# Changing a minibinder against NADPH-dependent 7-cyano-7-deazaguanine reductase

The target is NADPH-dependent 7-cyano-7-deazaguanine reductase: MKDKQKILEVFPNPQPDRDYTIIHTSPEFTSVCPKTGQPDFAIIDLEYIPDEVCVELKSYKFYLGSYRNDGIYFEAVTNNILNDLVAVLQPRYIKITANWNPRGGISSVVIVEHTK

The starting binder is: QLNYVQLARRLANADSRAERLRYFEQIRAIIEERARRRANGEPPDDEDDYGGSKDYPAEELIAFHQGFV

Here is the predicted structure of the unmutated complex.
Amino acid sequence: MKDKQKILEVFPNPQPDRDYTIIHTSPEFTSVCPKTGQPDFAIIDLEYIPDEVCVELKSYKFYLGSYRNDGIYFEAVTNNILNDLVAVLQPRYIKITANWNPRGGISSVVIVEHTK
Amino acid sequence: QLNYVQLARRLANADSRAERLRYFEQIRAIIEERARRRANGEPPDDEDDYGGSKDYPAEELIAFHQGFV
């Protein structure tokens, strides 16, 4: 695994004294299925309550874009996104919901979360 | 008018097929207009810039979103 964490940038949480939820949605995330070589597409919702820092949004877009040509199972990529964001943000709460394209008539939602 | 991101989020979370179809149709229109602009040589705007090297064909992205209907 390449260390994609370095793409993510942060800035200080402007209101650390109150819990608030930030939601970022990516409408066309893509990676490559390692078995078939075909693209996997997802709508990805990032939902988090920041602690000391927030993710800088353009860096998050570039971070997600770095998976575009990676051959990786979508369960693994969803978990990698969570792990990288946890490592960089140390948020009070985070949830990633990945709504993946159907495969063989089965649609998949992968939900991963972490609480500090 | 809802933008692409708002529509995608609603498509993924809609409870009825009628709602999903309405959101999908608006997403299709956005993707088709984006493809027409790019065919005319217009640069991608910030919403389309993922820092990656390439765009997928419009028909693949449309088929992806249609799968939620």
């Amino acid at each position: 695994m390449k260390d994609k964490q370095k793409i993510l940038e942060v800035f200080p949480n402007p209101q650390p004294d109150r819990d608030y939820t930030i939601i970022h949605t990516s409408p066309e995330f893509t990676s490559v299925c390692p078995k078939t070589g075909q693209p996997d597409f997802a709508i990805i919702d990032l939902e988090y309550i920041p602690d000391e820092v927030c993710v800088e949004l353009k860096s998050y877009k570039f971070y997600l874009g770095s998976y575009r040509n990676d051959g990786i199972y979508f369960e693994a990529v969803t978990n990698n996104i969570l792990n990288d964001l946890v490592a960089v943000l140390q948020p009070r709460y985070i949830k990633i919901t990945a709504n993946w394209n159907p495969r063989g008539g089965i649609s998949s939602v992968v939900i991963v979360e972490h609480t500090k | 008018q809802l933008n692409y991101v708002q529509l995608a989020r609603r498509l993924a979370n809609a409870d009825s097929r009628a709602e999903r179809l309405r959101y999908f149709e608006q997403i299709r229109a956005i993707i088709e207009e984006r493809a027409r602009r790019r065919a005319n040589g217009e640069p991608p705007d910030d919403e389309d810039d993922y820092g990656g090297s390439k765009d997928y064909p419009a028909e693949e992205l449309i088929a992806f979103h249609q799968g939620f209907v």

All structures and outcomes here are computed predictions, not laboratory measurements.

## 1. What does p.Ala8Gly/p.Phe64Val/p.Gly67Ser do?

The binder's Ala8, in helix 1, rests on target Pro27 and Ile43. In helix 3, its Phe64 lies against target Phe41, Ala42, Ile43 and Asn101, and its Gly67 grazes target Pro102.

Predicted binding is far weaker, so the starting design remains the template, the best design so far. The variant has no reliable placement. Shrinking two nonpolar contacts may leave gaps, but no single change can be blamed.

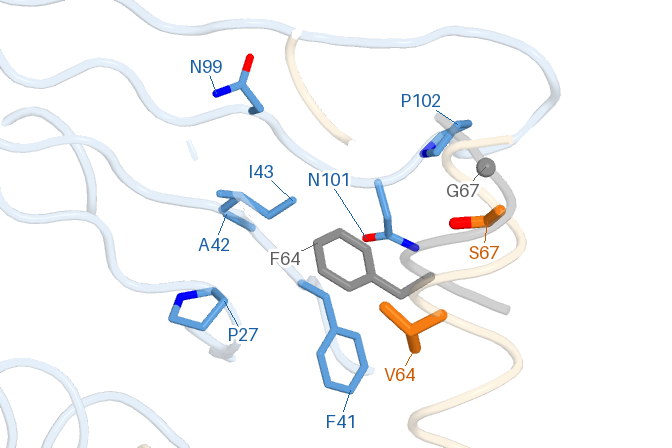
Binder changes p.Phe64Val/p.Gly67Ser near target Phe41, Ile43 and Pro102, with old side chains gray, new ones orange and target residues blue. In every panel, a dashed line is a polar contact in that particular model; the text follows the consensus of the predictions, so the two can differ.

## 2. How does p.Phe64Ile fare?

This round swaps the binder's ring over target Phe41, Ala42, Ile43 and Asn101 for a smaller, branched side chain.

The variant ranks worse and is dropped. Its position on the target is uncertain, but the result suggests that this patch needs phenylalanine's shape as well as its hydrophobicity.

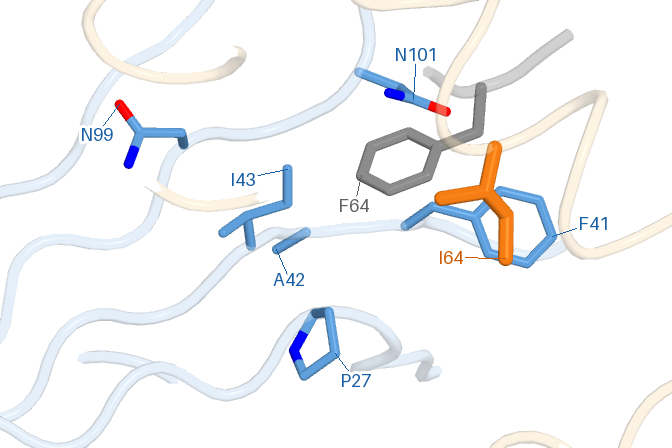
The change p.Phe64Ile beside target Phe41, Ala42, Ile43 and Asn101.

## 3. What follows from p.Glu47Ala?

Glu47, in the binder's long loop, only brushes target Lys61.

The change is predicted to improve binding and enters the template. Ala47 is just as peripheral, but the loop's hydrogen bonds rearrange: target Glu28 bonds to binder Ser53 instead of Tyr50, and target Arg68 to the backbone of binder Gly52 instead of Lys54. Binder Tyr50 also reaches target Pro27. The benefit is probably indirect.

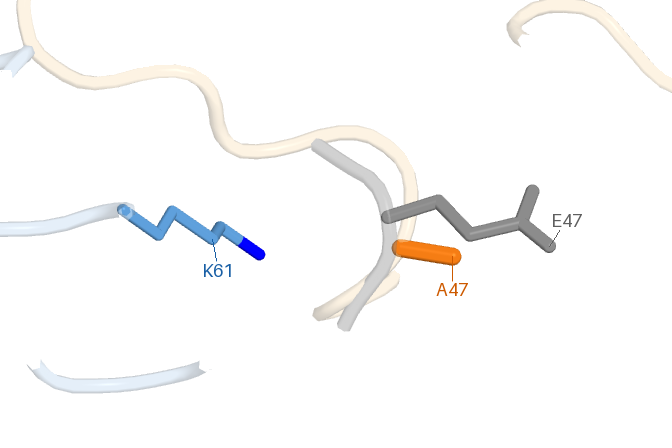
The change p.Glu47Ala beside target Lys61.

## 4. What is the effect of p.Ile31Trp?

The binder's Ile31, in helix 2, makes only glancing contact with target Glu28.

Predicted affinity is lower, and isoleucine stays. Tryptophan presses against target Glu28, while binder Gly52 and Tyr56 lose their hold on target Arg68. The bulky ring may disturb the loop.

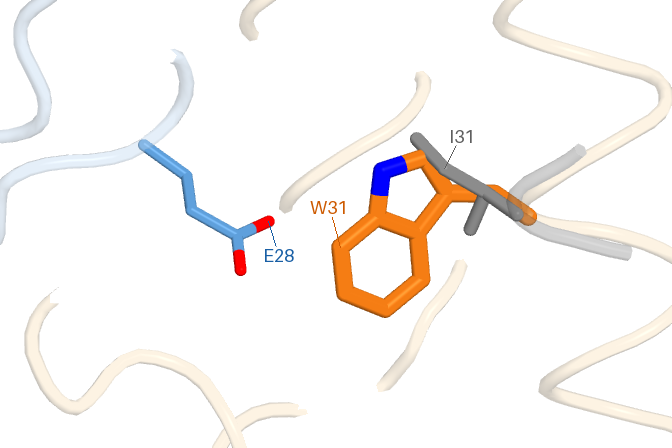
The change p.Ile31Trp beside target Glu28.

## 5. What happens with p.Arg34Lys/p.Gly52Thr/p.Phe64Pro?

The binder's Arg34, in helix 2, forms a salt bridge with target Glu28. Its Gly52 backbone bonds to target Arg68, and its Phe64 covers target Phe41, Ala42 and Asn101.

The variant comes out far behind in the prediction and is discarded, with no dependable picture of its contacts. Proline removes the ring and may distort helix 3, though either other change could also contribute.

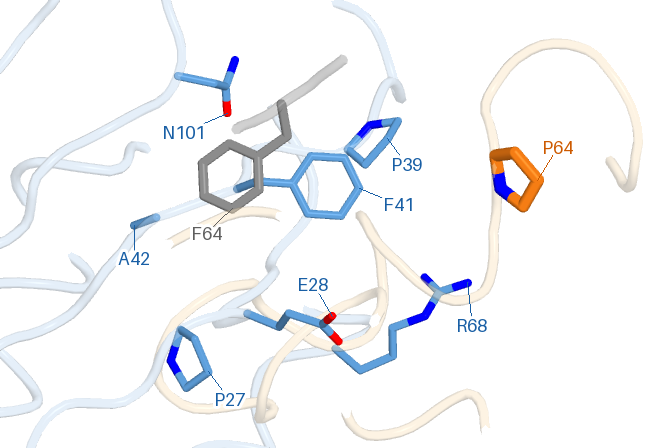
The change p.Phe64Pro, laid onto the template's pose, near target Phe41, Ala42 and Asn101.

## 6. What does p.Arg9Tyr do?

The binder's Arg9 extends from helix 1 across target Ile23 and Thr25.

Predicted binding is weaker, so the template stands. Tyrosine meets target Thr25 and Asp45 but leaves Ile23. Binder Asn13 gains a hydrogen bond to target Asp45, while binder Tyr56 loses one to target Arg68. A flexible, positive side chain may better suit this surface beside an aspartate.

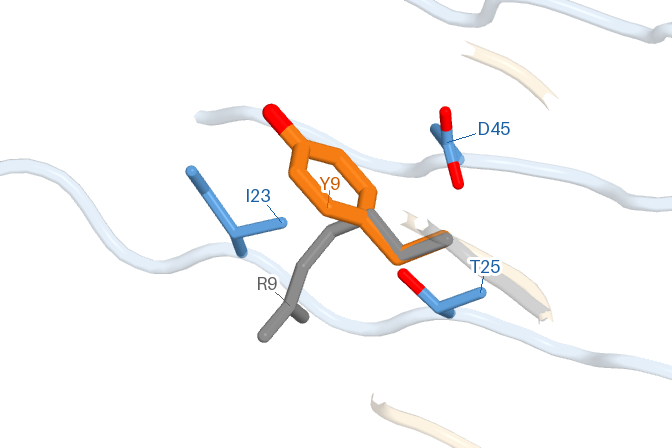
The change p.Arg9Tyr beside target Ile23, Thr25 and Asp45.

## 7. How does p.His65Phe fare?

The binder's His65, in helix 3, hydrogen-bonds to the backbone of target Pro27.

The change is predicted to impair binding, and the template is unchanged. Phenylalanine lies on target Pro27 and Ile43 but cannot make that bond. Binder Asp46 also loses its backbone bond to target Lys61, and binder Glu60 leaves target Phe41. In this template, the new packing apparently does not repay the losses.

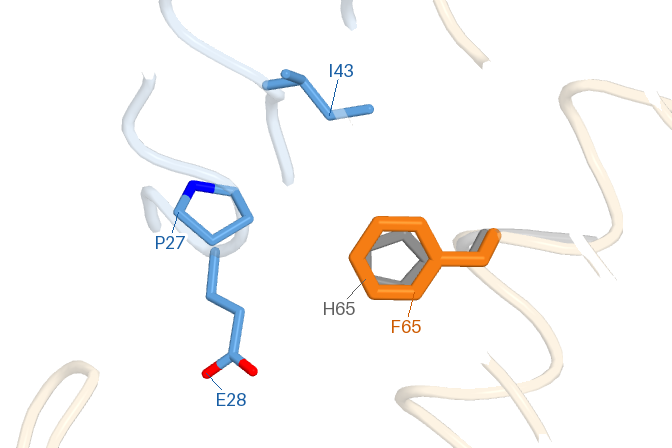
The change p.His65Phe beside target Pro27, Glu28 and Ile43.

## 8. What follows from p.Ala8Gln?

The methyl group of binder Ala8 sits against target Pro27 and Ile43.

The variant ranks far worse and is set aside. It cannot be placed with confidence, plausibly because a longer, polar side chain does not fit this close, nonpolar contact.

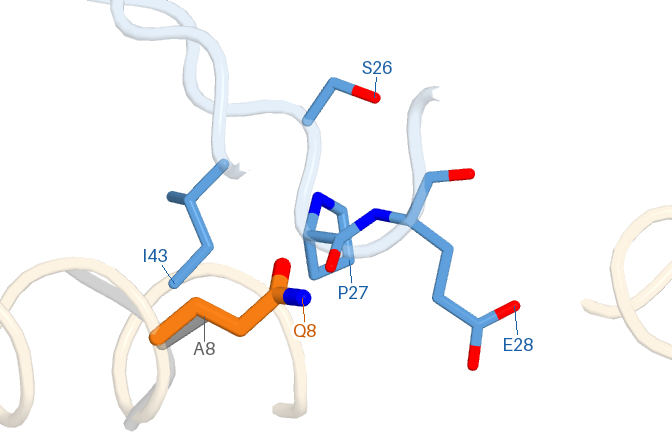
The change p.Ala8Gln, laid onto the template's pose, near target Pro27 and Ile43.

## 9. What is the effect of p.Tyr4Trp?

The binder's Tyr4, in helix 1, lies over target Pro27 and Glu28 and hydrogen-bonds to the latter.

Predicted affinity is much lower, so tyrosine stays. No trustworthy arrangement emerges. Tryptophan is larger and lacks the hydroxyl, so it probably cannot reproduce both the fit and the bond.

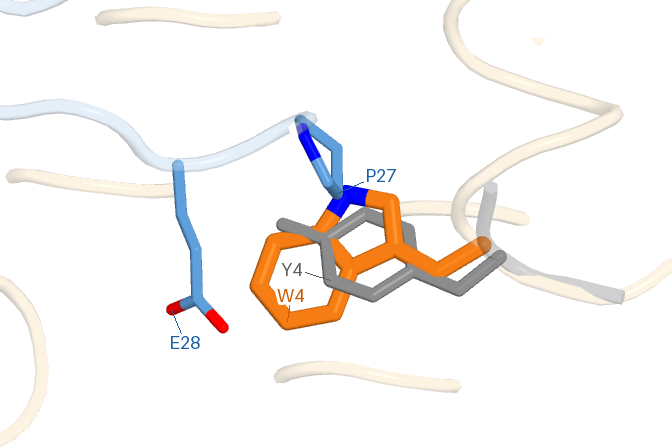
The change p.Tyr4Trp beside target Pro27 and Glu28.

## 10. What happens with p.Tyr4Met/p.Ala8Glu/p.Ser53Ile?

The binder's Tyr4 and loop residue Ser53 both hydrogen-bond to target Glu28, while its Ala8 touches target Pro27 and Ile43.

Predicted binding is far weaker, and none of the changes is kept. The complex is uncertain. Removing two hydrogen-bonding side chains and putting a charge on a nonpolar patch could each be costly.

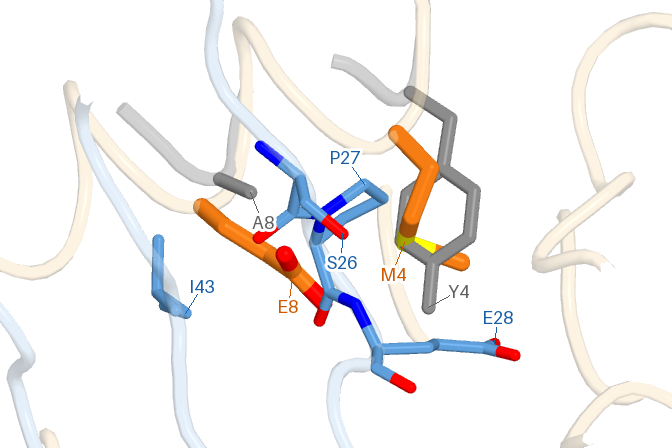
The changes p.Tyr4Met/p.Ala8Glu, laid onto the template's pose, near target Pro27, Glu28 and Ile43.

## 11. What does p.Gly52Met do?

Gly52, in the binder's loop, bonds through its backbone to target Arg68.

The variant comes out behind in the prediction and is dropped. Methionine merely grazes target Glu28, and the binder shifts. Its Ser53 backbone gains a bond to target Glu28 and its Phe68 reaches target Asn101, but its Ala8, Arg34 and Asp46 lose their links to target Ile43, Glu28 and Lys61, respectively. The loop may need glycine's small size or flexibility.

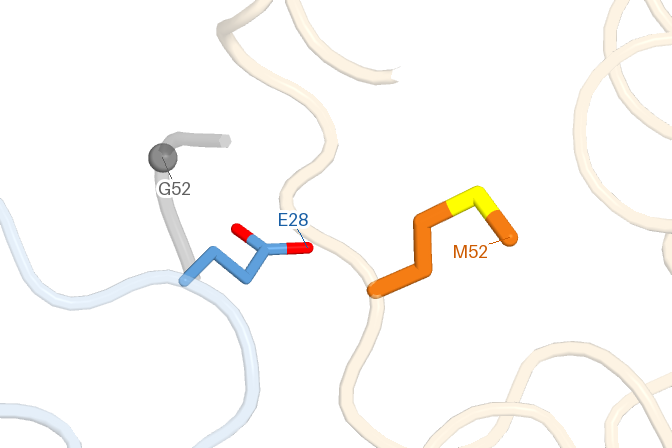
The change p.Gly52Met near target Glu28, with the old binder laid onto the new pose.

## 12. How does p.Tyr56Leu/p.His65Leu/p.Phe68Tyr fare?

The binder's loop residue Tyr56 touches target Pro39, Phe41 and Arg68, hydrogen-bonding to the last. In helix 3, its His65 bonds to the target's Pro27 backbone, and its Phe68 rests on target Ile43 and Asn99.

The combination ranks far worse and is discarded. Its contacts cannot be read reliably. Losing two rings and their hydrogen bonds may matter, as may the added hydroxyl, but this round cannot separate them.

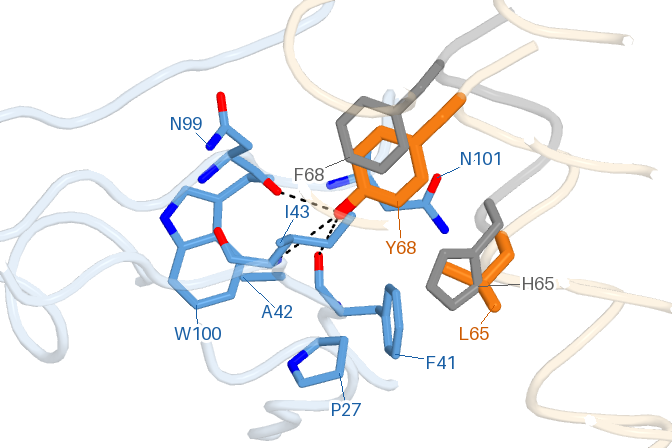
The changes p.His65Leu/p.Phe68Tyr near target Pro27, Ile43 and Asn99.

## 13. What follows from p.Arg34His?

The binder's Arg34 pairs its positive charge with target Glu28.

The change is predicted to impair binding greatly and is not adopted. No clear placement results. Histidine is shorter and mostly neutral, so it probably cannot maintain the salt bridge.

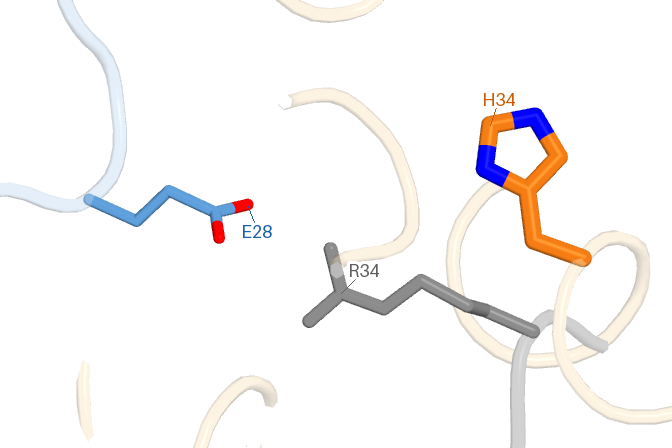
The change p.Arg34His beside target Glu28.

## 14. What is the effect of p.Arg34Lys?

Here binder Arg34, the salt-bridge partner of target Glu28, becomes another positive residue.

Predicted affinity is far lower, and arginine stays. Lysine makes no lasting contact with the target. Charge alone seems insufficient: the bridge likely depends on arginine's reach and its broad, hydrogen-bonding guanidinium group.

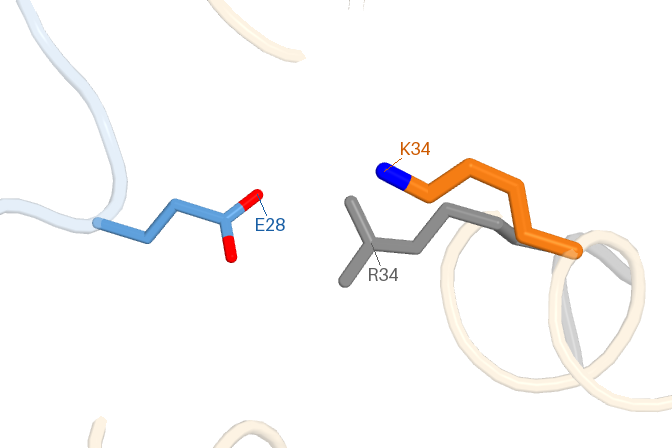
The change p.Arg34Lys beside target Glu28.

## 15. What happens with p.Ala12Gly/p.Tyr50Arg/p.Phe64Tyr?

The binder's Ala12, in helix 1, touches target Asn99. Its loop residue Tyr50 lies on target Pro27 and Glu28, and its Phe64 on target Phe41, Ala42 and Asn101.

The variant falls far behind in the prediction, leaving the template as it is. Its binding geometry is unresolved. Glycine may loosen the helix, and the more polar replacements may upset packing, but their shares are unknown.

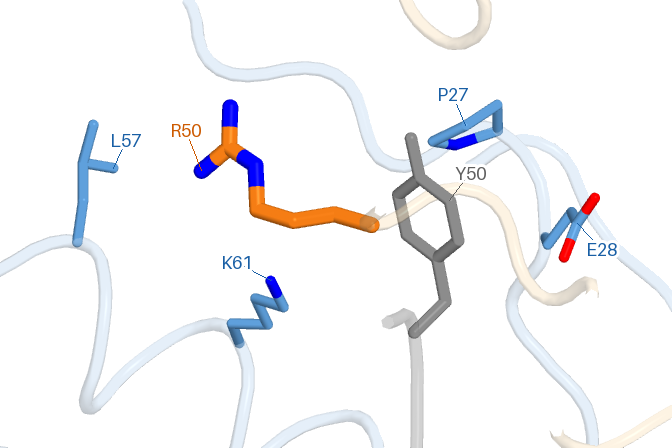
The change p.Tyr50Arg, laid onto the template's pose, near target Pro27, Glu28 and Lys61.

## 16. What does p.Glu32Leu/p.Ala47Asp/p.Leu61Ile do?

The binder's Glu32, in helix 2, has no consistent target contact. Its Ala47 brushes target Lys61, and its Leu61, in helix 3, leans on target Phe41.

Predicted binding is stronger, and all three changes join the template. Binder Ile61 touches both target Glu28 and Phe41, while neither Leu32 nor Asp47 steadily engages the target. Binder Gly52 and Tyr56 let go of target Arg68. Isoleucine may fit better, but the contacts neither clearly explain the gain nor assign it to one change.

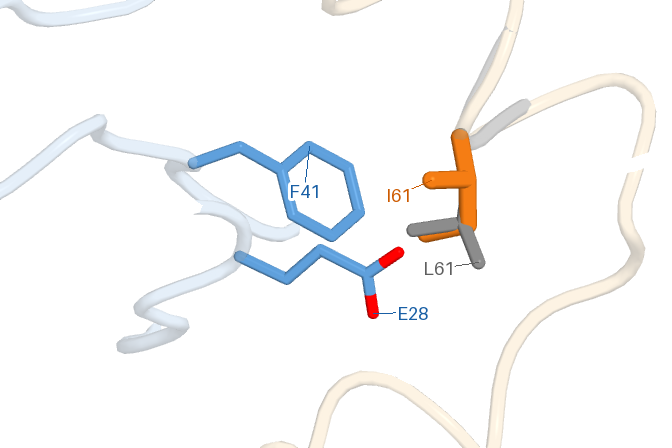
The change p.Leu61Ile beside target Glu28 and Phe41.

## 17. How does p.His65Phe fare on this template?

Binder His65 still bonds to the target's Pro27 backbone and now also touches target Ile43.

This time the change ranks better and is kept. Phenylalanine spans target Pro27, Glu28 and Ile43. The binder's Gly52 backbone gains hydrogen bonds to target Glu28 and Thr30, although its Ser53 and Tyr56 stop packing against those respective residues.

Since the same change ranks worse in round 7, its value depends on the changes from round 16. These may let the loop settle alongside the new ring.

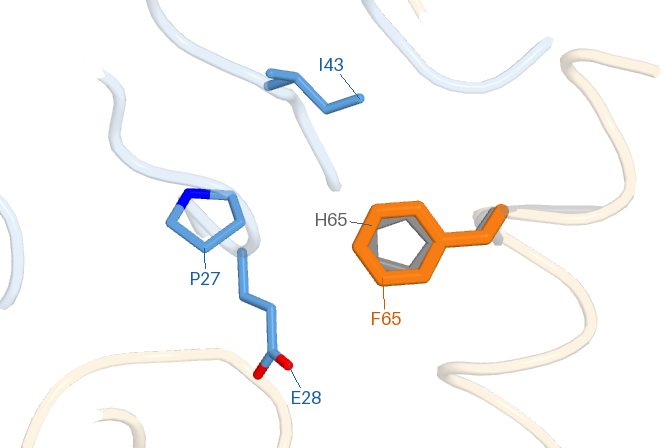
The change p.His65Phe beside target Pro27, Glu28 and Ile43.

## 18. What follows from p.Tyr56Ile?

The binder's Tyr56 now rests on target Pro39 and Phe41.

Predicted affinity is much lower, so tyrosine remains. Isoleucine touches target Thr30, Phe41 and Arg68 but not Pro39. Binder Arg9 gains a hydrogen bond to target Thr25, yet binder Gly52 loses its bonds to target Glu28 and Thr30. The tyrosine ring probably helps position the loop.

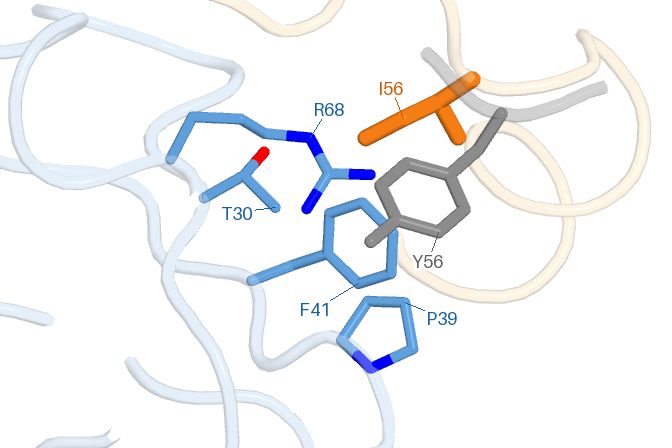
The change p.Tyr56Ile beside target Thr30, Pro39, Phe41 and Arg68.

## What does this target want from a binder?

The best design, from round 17, carries p.Glu32Leu/p.Glu47Asp/p.Leu61Ile/p.His65Phe. It ranks far better than the start, and its interface is confidently predicted.

Its sequence is: QLNYVQLARRLANADSRAERLRYFEQIRAIILERARRRANGEPPDDDDDYGGSKDYPAEEIIAFFQGFV

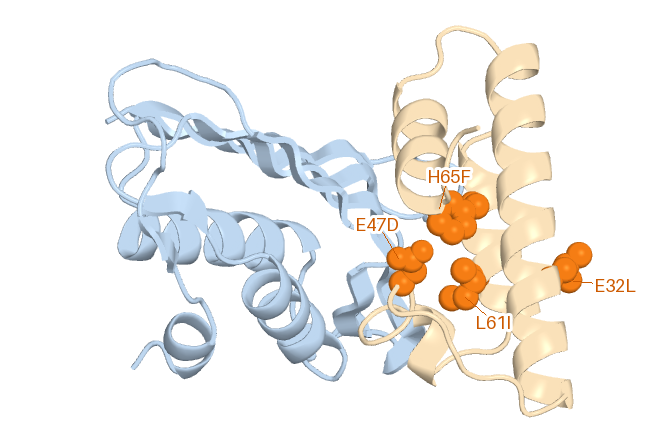
The whole final complex, with the target pale blue, the binder pale orange and side chains that differ from the start as orange spheres.

The predictions favor surrounding target Glu28 with well-placed polar partners: binder Arg34 for the salt bridge, and binder Tyr4, Ser53 and the Gly52 backbone for hydrogen bonds.

They also favor closely fitted nonpolar cover over target Pro27, Pro39, Phe41 and Ile43. The binder supplies a small Ala8, a flat Phe64 and an aromatic Tyr56, supported by Ile61 and Phe68. Its Phe65 is favored only on the template carrying Leu32, Asp47 and Ile61. Nearby, binder Arg9 lies across target Ile23 and Thr25 and pairs with target Asp45.

The predictions disfavor added bulk at binder positions 8, 31 and 52, and tyrosine at 9. They also disfavor seemingly mild swaps at the main contacts: tryptophan at 4, lysine or histidine at 34, and isoleucine at 56 or 64. At these positions, shape and reach appear to matter as much as chemical class.